# Varying a nanobody against an archaeal winged-helix protein

The target is an archaeal ArnR1-like winged helix-turn-helix domain-containing protein, possibly just one domain of it.

Target sequence: MIFVRARGEDGNESGTSKDEPIRRRSSLEIAADMLEAARKGARKTSIMYRANLSHALLQSYLGVLVGEELLNRSGEPERFHLSEKGSKLLRHLQELKRLERAYNRKLELINELLPPNR

Starting nanobody, numbered sequentially along the chain: EVQLVESGGGLVQAGGSLRLSCAASGFTGPMPSMTWYRQAPGKEREWVAAISSSGGATYADSVKGRFTISRDNSKNTVYLQMNSLKPEDTAVYYCNVNVLRLNDPPIAYWGQGTQVTVSS

Modelled complex:
């Protein structure tokens, strides 16, 4: 078998009251979801909810995004906003996702034209 | 194994200065962003300052103009210069690194902390 059908999903998942994703998101996908949630400014709890994160995961990811100046924190109560660097990263992450989808679609078309060796 | 070790804490009179260090070991690549937190007795841990991998510094409003964060990548060390210290700066100071991983949640590393006590 020379080609294997590409899958757009990986991993284990379980359902929760927060509608956990069916597949595990990569760390880049989670970062993109958080950056998108903060595009117009957001409180920490809003980011947690919209990006579907536990409190522990939220804190770890915020540590990265704020530490690398991808999100700016300000105000009382605290809000998070995209920085210019964060906006650039979000655009790249969105492009990466489009390229991944295009790659997977191409593999599907190729596999439909080549019968599997089974 | 990643380890973070804080040092430079102590007792100082109000208006004085201290310089904290956070030495990191066990990184196989460039040191990522590093963050200082502090925790006073009976209070929640408070974000103080962060320095990005590119050297950009950010500060909590309560310390702006008094504290300066810096890094020396040749020593894998981050510093917190604390000037014009006030009794309300009394806390255990912790350094923190969060390491982003592609397919797993970030890993958080913490030092054991260094005590800063500012007497009036």
């Amino acid at each position: 078998m020379i080609f294997v059908r590409a899958r757009g999903e990986d991993g284990n998942e379980s359902g929760t009251s927060k509608d956990e994703p069916i597949r595990r998101r990569s760390s880049l996908e989670i970062a993109a979801d958080m950056l998108e949630a903060a595009r117009k400014g957001a409180r920490k709890t809003s980011i947690m909810y919209r990006a579907n994160l536990s409190h522990a995961l939220l804190q770890s990811y915020l540590g990265v995004l704020v530490g690398e100046e991808l999100l700016n924190r300000s105000g009382e109560p605290e809000r998070f906003h995209l920085s210019e660097k964060g906006s650039k990263l979000l655009r790249h992450l969105q492009e990466l996702k489009r390229l991944e989808r295009a790659y997977n679609r191409k593999l599907e078309l190729i596999n439909e034209l080549l019968p599997p060796n089974r | 194994e990643v380890q973070l070790v804080e040092s430079g804490g102590g007792l100082v009179q109000a208006g004085g200065s201290l310089r904290l260090s956070c030495a990191a070991s066990g990184f196989t690549g460039p040191m990522p962003s590093m963050t200082w937190y502090r925790q006073a007795p009976g209070k929640e841990r408070e974000w103080v300052a962060a320095i990005s991998s590119s050297g950009g510094a950010t500060y909590a409003d309560s310390v702006k103009g008094r504290f300066t964060i810096s890094r020396d990548n040749s020593k894998n060390t981050v510093y917190l210069q604390m000037n014009s210290l006030k009794p309300e700066d009394t806390a255990v100071y912790y350094c923190n690194v969060n390491v982003l991983r592609l397919n797993d949640p970030p890993i958080a590393y913490w030092g054991q902390g260094t005590q800063v006590t500012v007497s009036s």

All structures and binding outcomes here are computer predictions, not measurements.

## 1. L102W + P105A

This CDR3 variant is predicted to bind far more weakly than the starting nanobody, which remains the template, or best design so far. W102 still rests on the target's L28 but lacks the original backbone hydrogen bonds to its S27. Alanine, smaller than proline, only grazes target L57. Either loss could be responsible.

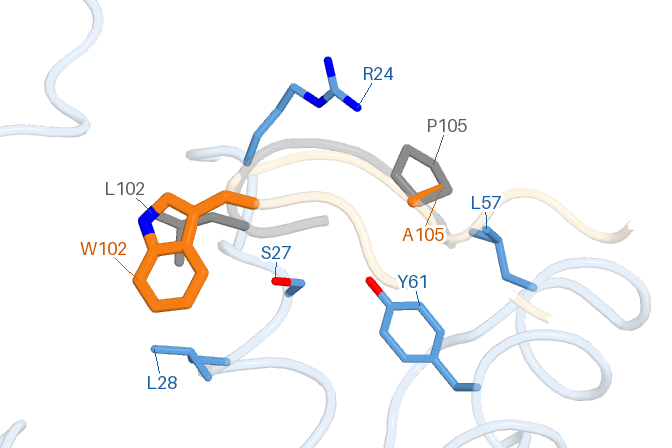
L102W + P105A near target S27, L28 and L57, with old side chains gray, new ones orange and target residues blue. Each close-up shows one of several predicted models, with close polar atoms joined by dashes; the text goes by what most predictions agree on, which may be fewer bonds.

## 2. L102M + P106R

Predicted binding is weaker. M102 keeps target L28 but loses the bonds to S27, and the charged R106 gives up proline's packing on target S60 and Y61. The nanobody shifts, and its CDR1 residue S33 loses hold of target G67 and E68.

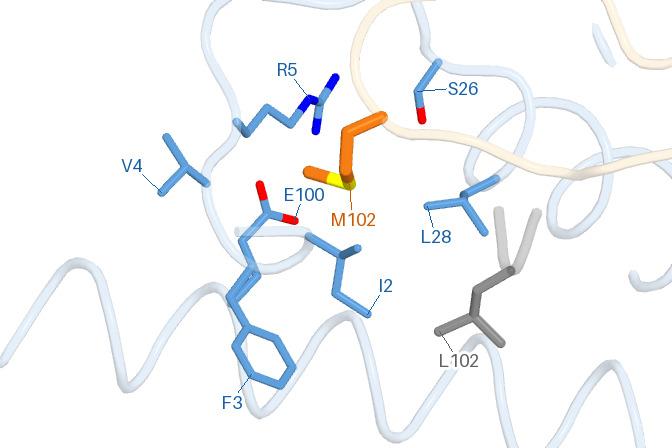
L102M with target S26 and L28, the old binder laid onto the new pose.

## 3. N98S + L102I

The pair is predicted to bind much more weakly. In CDR3, the shorter S98 no longer packs on target G63. I102 keeps target L28 and some hydrogen bonding to S27, but not the link between the two backbones. Even conservative substitutions may disturb this loop's fit.

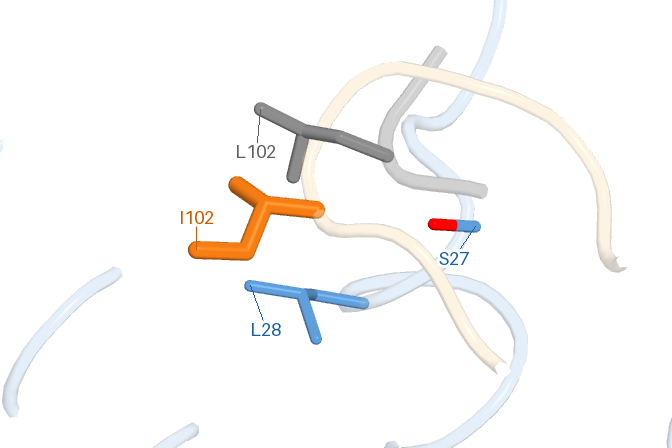
L102I beside target S27 and L28.

## 4. I51Q + L100K

Predicted binding is essentially unchanged, so the template stays. CDR2 position 51 only brushes target G67 with either side chain. In CDR3, K100 still packs on target V64, leaves Y61 and hydrogen-bonds to S27. As the pose shifts, binder R101 and L102 lose their bonds to S27 while D104 gains one, so gains and losses may cancel.

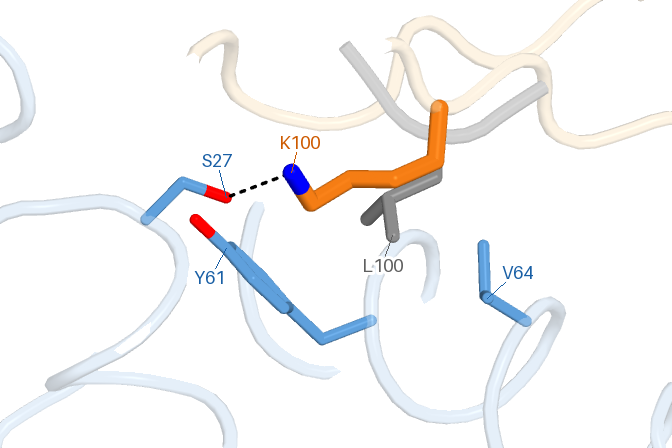
L100K among target S27, Y61 and V64.

## 5. S52Q + S53H

Far weaker binding is predicted, and the complex cannot be modelled reliably. In the template, these CDR2 serines hydrogen-bond to the target's acidic pair, S52 to E69 and S53 to E68. Larger polar side chains probably cannot reproduce that close approach.

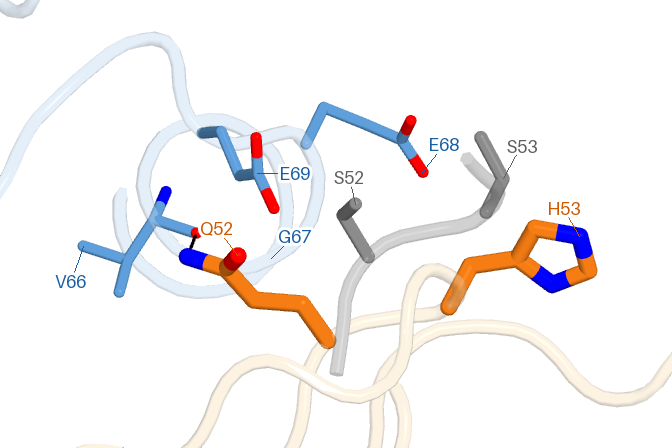
S52Q + S53H near target E68 and E69.

## 6. G56H + P106F

This variant is predicted to bind more weakly, despite new contacts. H56 in CDR2 packs on target E69, and F106 adds target S27 to proline's S60 and Y61. However, the pose moves: binder S52 and R101 lose their hydrogen bonds to target E69 and S27, and binder D61 approaches the like-charged target E76. These costs seem to outweigh the added packing.

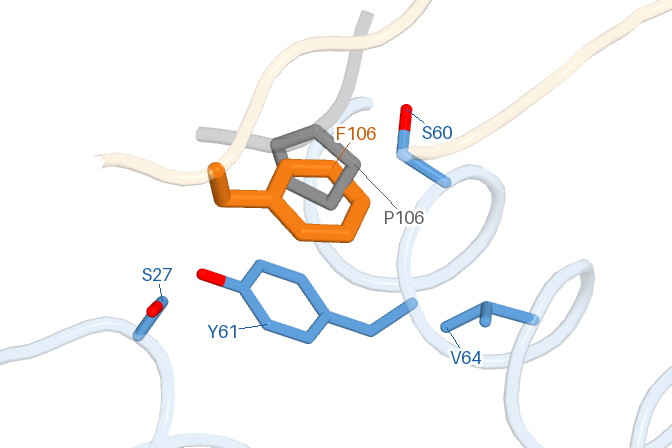
P106F beside target S27, S60 and Y61.

## 7. N98P + L102G

The variant is expected to bind much more weakly and has no dependable pose. Glycine removes the side chain that covered target L28, while proline restricts the CDR3 backbone where it lay against target G63. Either could unsettle the loop.

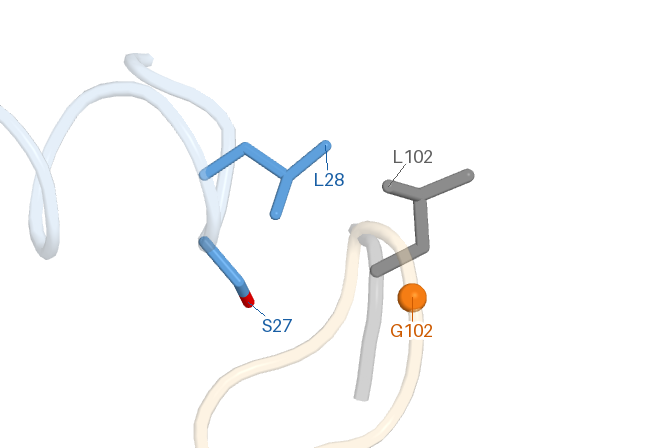
L102G with target S27 and L28.

## 8. P32D + S33V

Again the prediction is much weaker binding, with no reliable placement. In CDR1, P32 only skims target E68, and an aspartate there may be repelled. S33 lies against target G67 and hydrogen-bonds to E68 through backbone, a close fit that branched valine might strain.

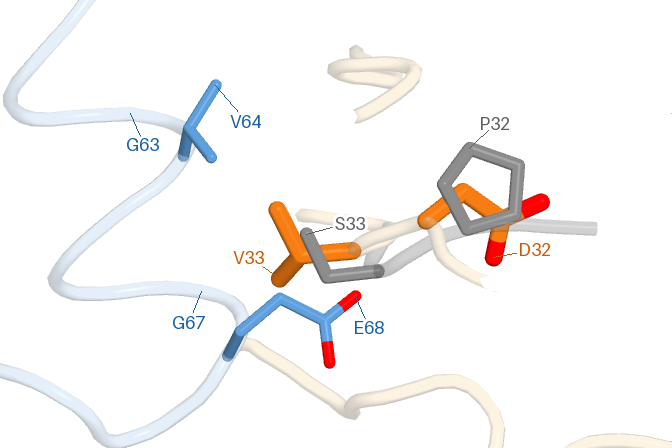
P32D + S33V near target G67 and E68, the variant laid onto the earlier design's pose.

## 9. S33V + N103D

With a different partner, S33V is again predicted to bind far more weakly. V33 keeps serine's contacts and adds target V64, but the nanobody shifts, breaking the bond from its S52 to target E69 and a bond from its L102 to target S27. In CDR3, D103 loses asparagine's backbone bond to target R24. Valine's bulk is a plausible cause, though it is never tested alone.

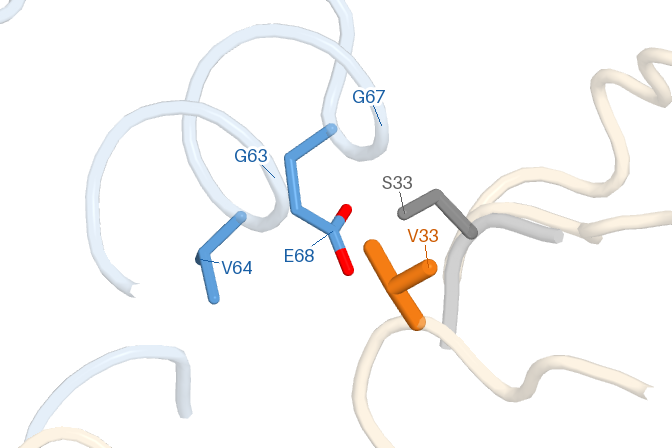
S33V beside target V64, G67 and E68.

## 10. L102N + P105F

Predicted binding falls sharply, leaving no trustworthy pose. Polar asparagine is probably a poor partner for the hydrophobic target L28, and phenylalanine replaces the compact, rigid proline on target L57 with a much larger ring.

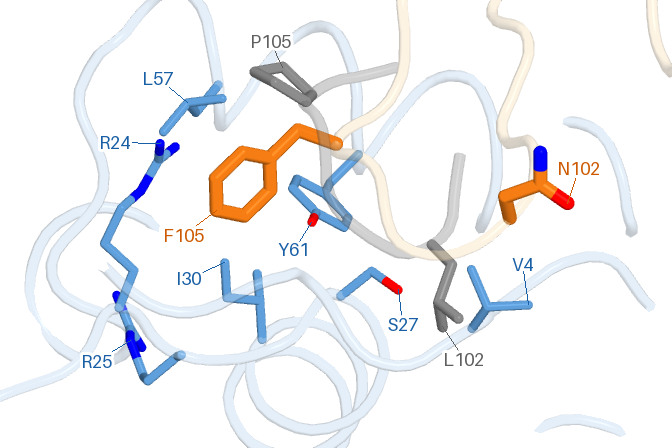
L102N + P105F near target S27 and L57.

## 11. S33T + L102F

This combination is also predicted to bind far more weakly, and its placement is uncertain. Threonine, like valine, puts a branch next to target G67. Phenylalanine, like tryptophan, may be too large where the loop meets target S27 and L28.

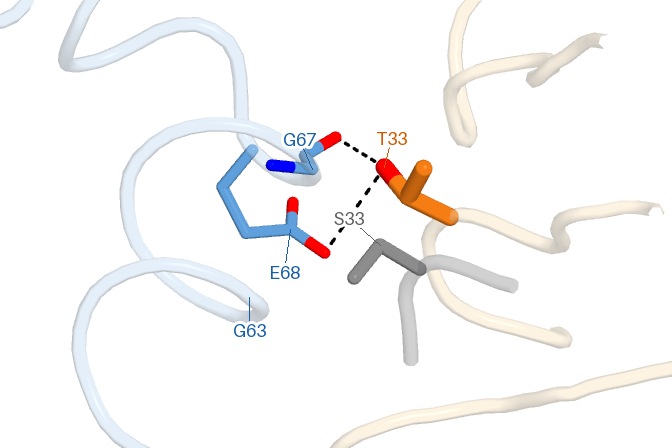
S33T near target G67 and E68.

## 12. S33A + L102V

The variant is predicted to bind more tightly and becomes the template. A33 preserves the packing on target G67 and E68 and the backbone bond to E68, so serine's hydroxyl appears dispensable. V102 now packs on target I2 in place of leucine's contacts with S27 and L28. Framework W47 gains target V66, while binder D104 loses its salt bridge to target R24. Smaller side chains may let the nanobody settle better, but the contacts do not clearly explain the gain or assign it to either substitution.

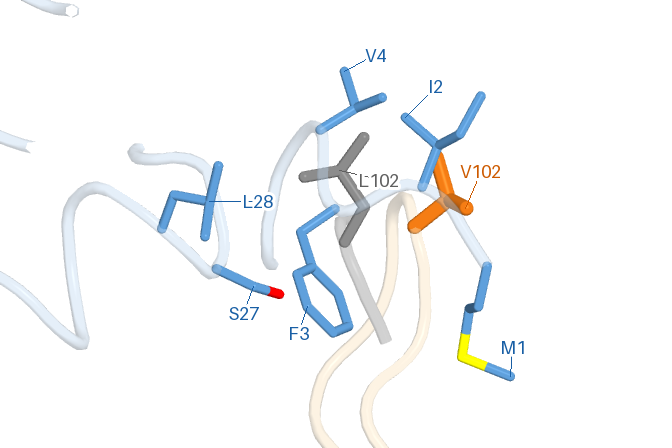
L102V with target I2, S27 and L28.

## 13. S53Y + N98T

Against the new template, predicted binding is much weaker, with no reliable pose. Tyrosine replaces the small hydroxyl side chain bonded to target E68, and branched threonine replaces the asparagine lying on target S60 and G63. Both sites may be intolerant of a change in shape.

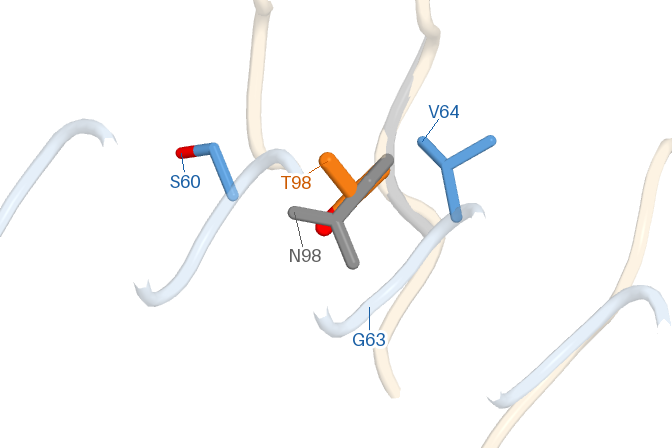
N98T near target S60 and G63, the variant laid onto the earlier design's pose.

## 14. L100F + N103S

Tighter binding is predicted, and both substitutions are carried forward. In the template, L100 packs only on target V64, whereas F100 spans S27, L28 and V64, a largely hydrophobic patch suited to a broad ring. Binder V102 now packs on target L28, and D104 makes a backbone bond to target S27. Position 103 hardly meets the target before or after, so phenylalanine is the likelier contributor, though it is not isolated.

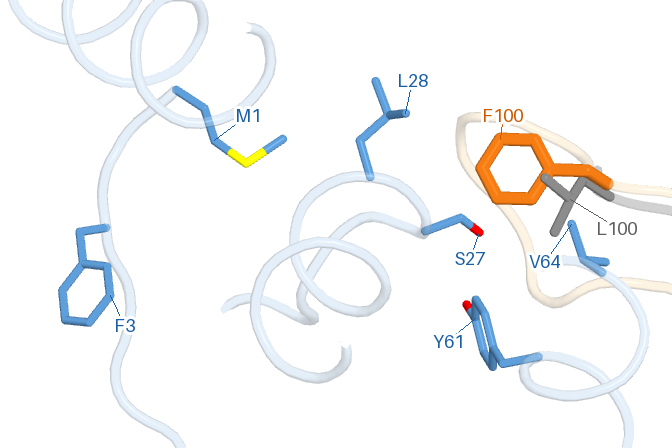
L100F among target S27, L28 and V64.

## 15. F100V + D104Y

This variant is predicted to bind much more weakly. V100 reaches only target V64, and Y104 loses the backbone bond to target S27. Binder R101 and V102 also lose backbone bonds to S27, and V102 leaves L28. The ring at position 100, the aspartate at 104, or both may hold CDR3 in place.

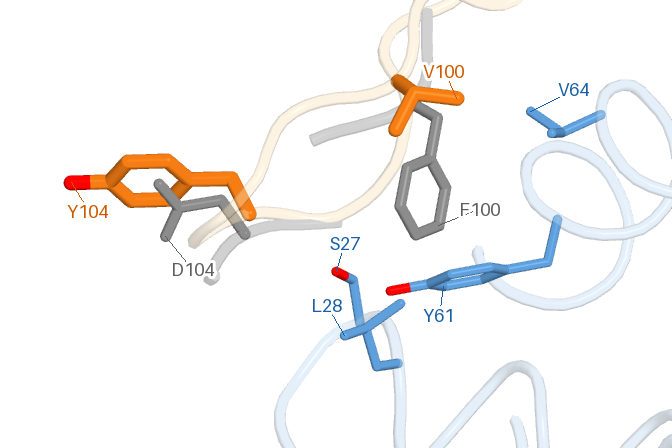
F100V + D104Y near target S27, L28 and V64.

## 16. S53R + P105F

Much weaker binding is expected, and no pose is convincing. Arginine could in principle pair with target E68, but like histidine and tyrosine it is far larger than the serine bonded there. Phenylalanine again displaces the proline on target L57, so either substitution could be the cause.

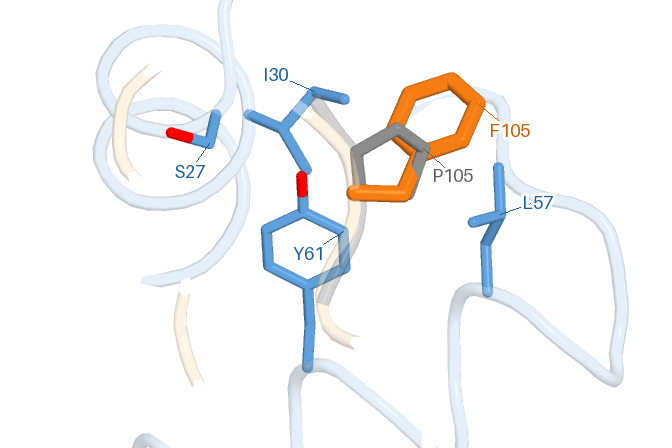
P105F near target L57 and Y61.

## 17. S54E + A108P

The pair is predicted to bind more tightly and becomes the template. In CDR2, S54 has no stable target contact, but the longer, acidic E54 forms a salt bridge with target K85. CDR3 position 108 makes no lasting contact either way, although proline might stiffen the loop. Binder T58 takes over packing on target E69 as S52 lets go of it, V102 gains a backbone bond to target S27, and N98 leaves target G63. The salt bridge is the most direct explanation, but the proline may contribute.

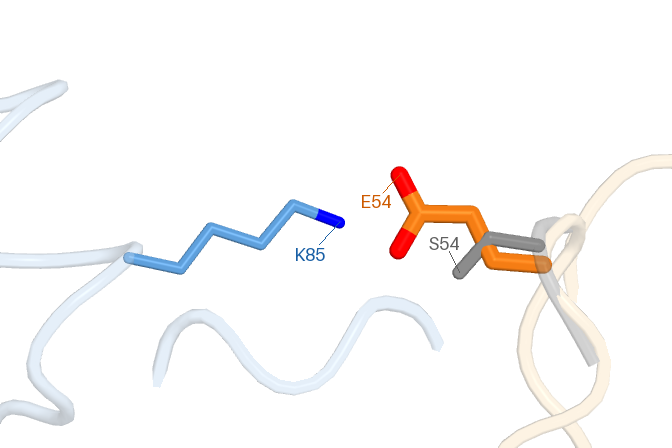
S54E with target K85.

## What the predictions favor

The best design carries S33A + S54E + L100F + V102 in place of L102, together with N103S + A108P. It is predicted to bind far more tightly than the starting nanobody, and its interface is modelled with confidence.

Final sequence: EVQLVESGGGLVQAGGSLRLSCAASGFTGPMPAMTWYRQAPGKEREWVAAISSEGGATYADSVKGRFTISRDNSKNTVYLQMNSLKPEDTAVYYCNVNVFRVSDPPIPYWGQGTQVTVSS

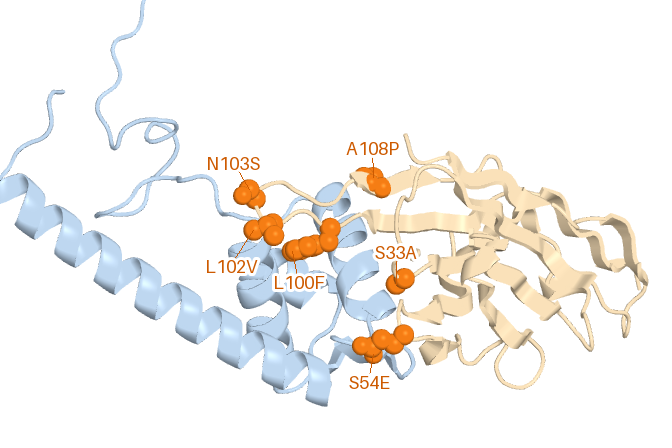
The final complex, with the target pale blue, the binder pale orange and side chains that differ from the start as orange spheres.

In CDR3, the predictions favor an aromatic F100 across target S27, L28 and V64, and a compact hydrophobic V102 on L28, with backbone hydrogen bonds from positions 101 and 102 to S27. They also favor keeping N98 against target S60, the acidic D104 opposite R24, P105 on L57, and P106 on S60, Y61 and V64.

Around target G67 and E68, small side chains fare best: alanine at binder position 33 and serines at 52 and 53. Beside them, the acidic E54 reaches target K85, T58 rests on E69, and framework W47 covers V66 and R73.

The predictions disfavor branching at binder position 33, bulk at 52 and 53, aromatic or polar residues at 102, and replacing N98 or the prolines at 105 and 106. Because substitutions come in pairs, these preferences are inferences. Added packing seems a poor trade when it shifts the nanobody and costs existing hydrogen bonds.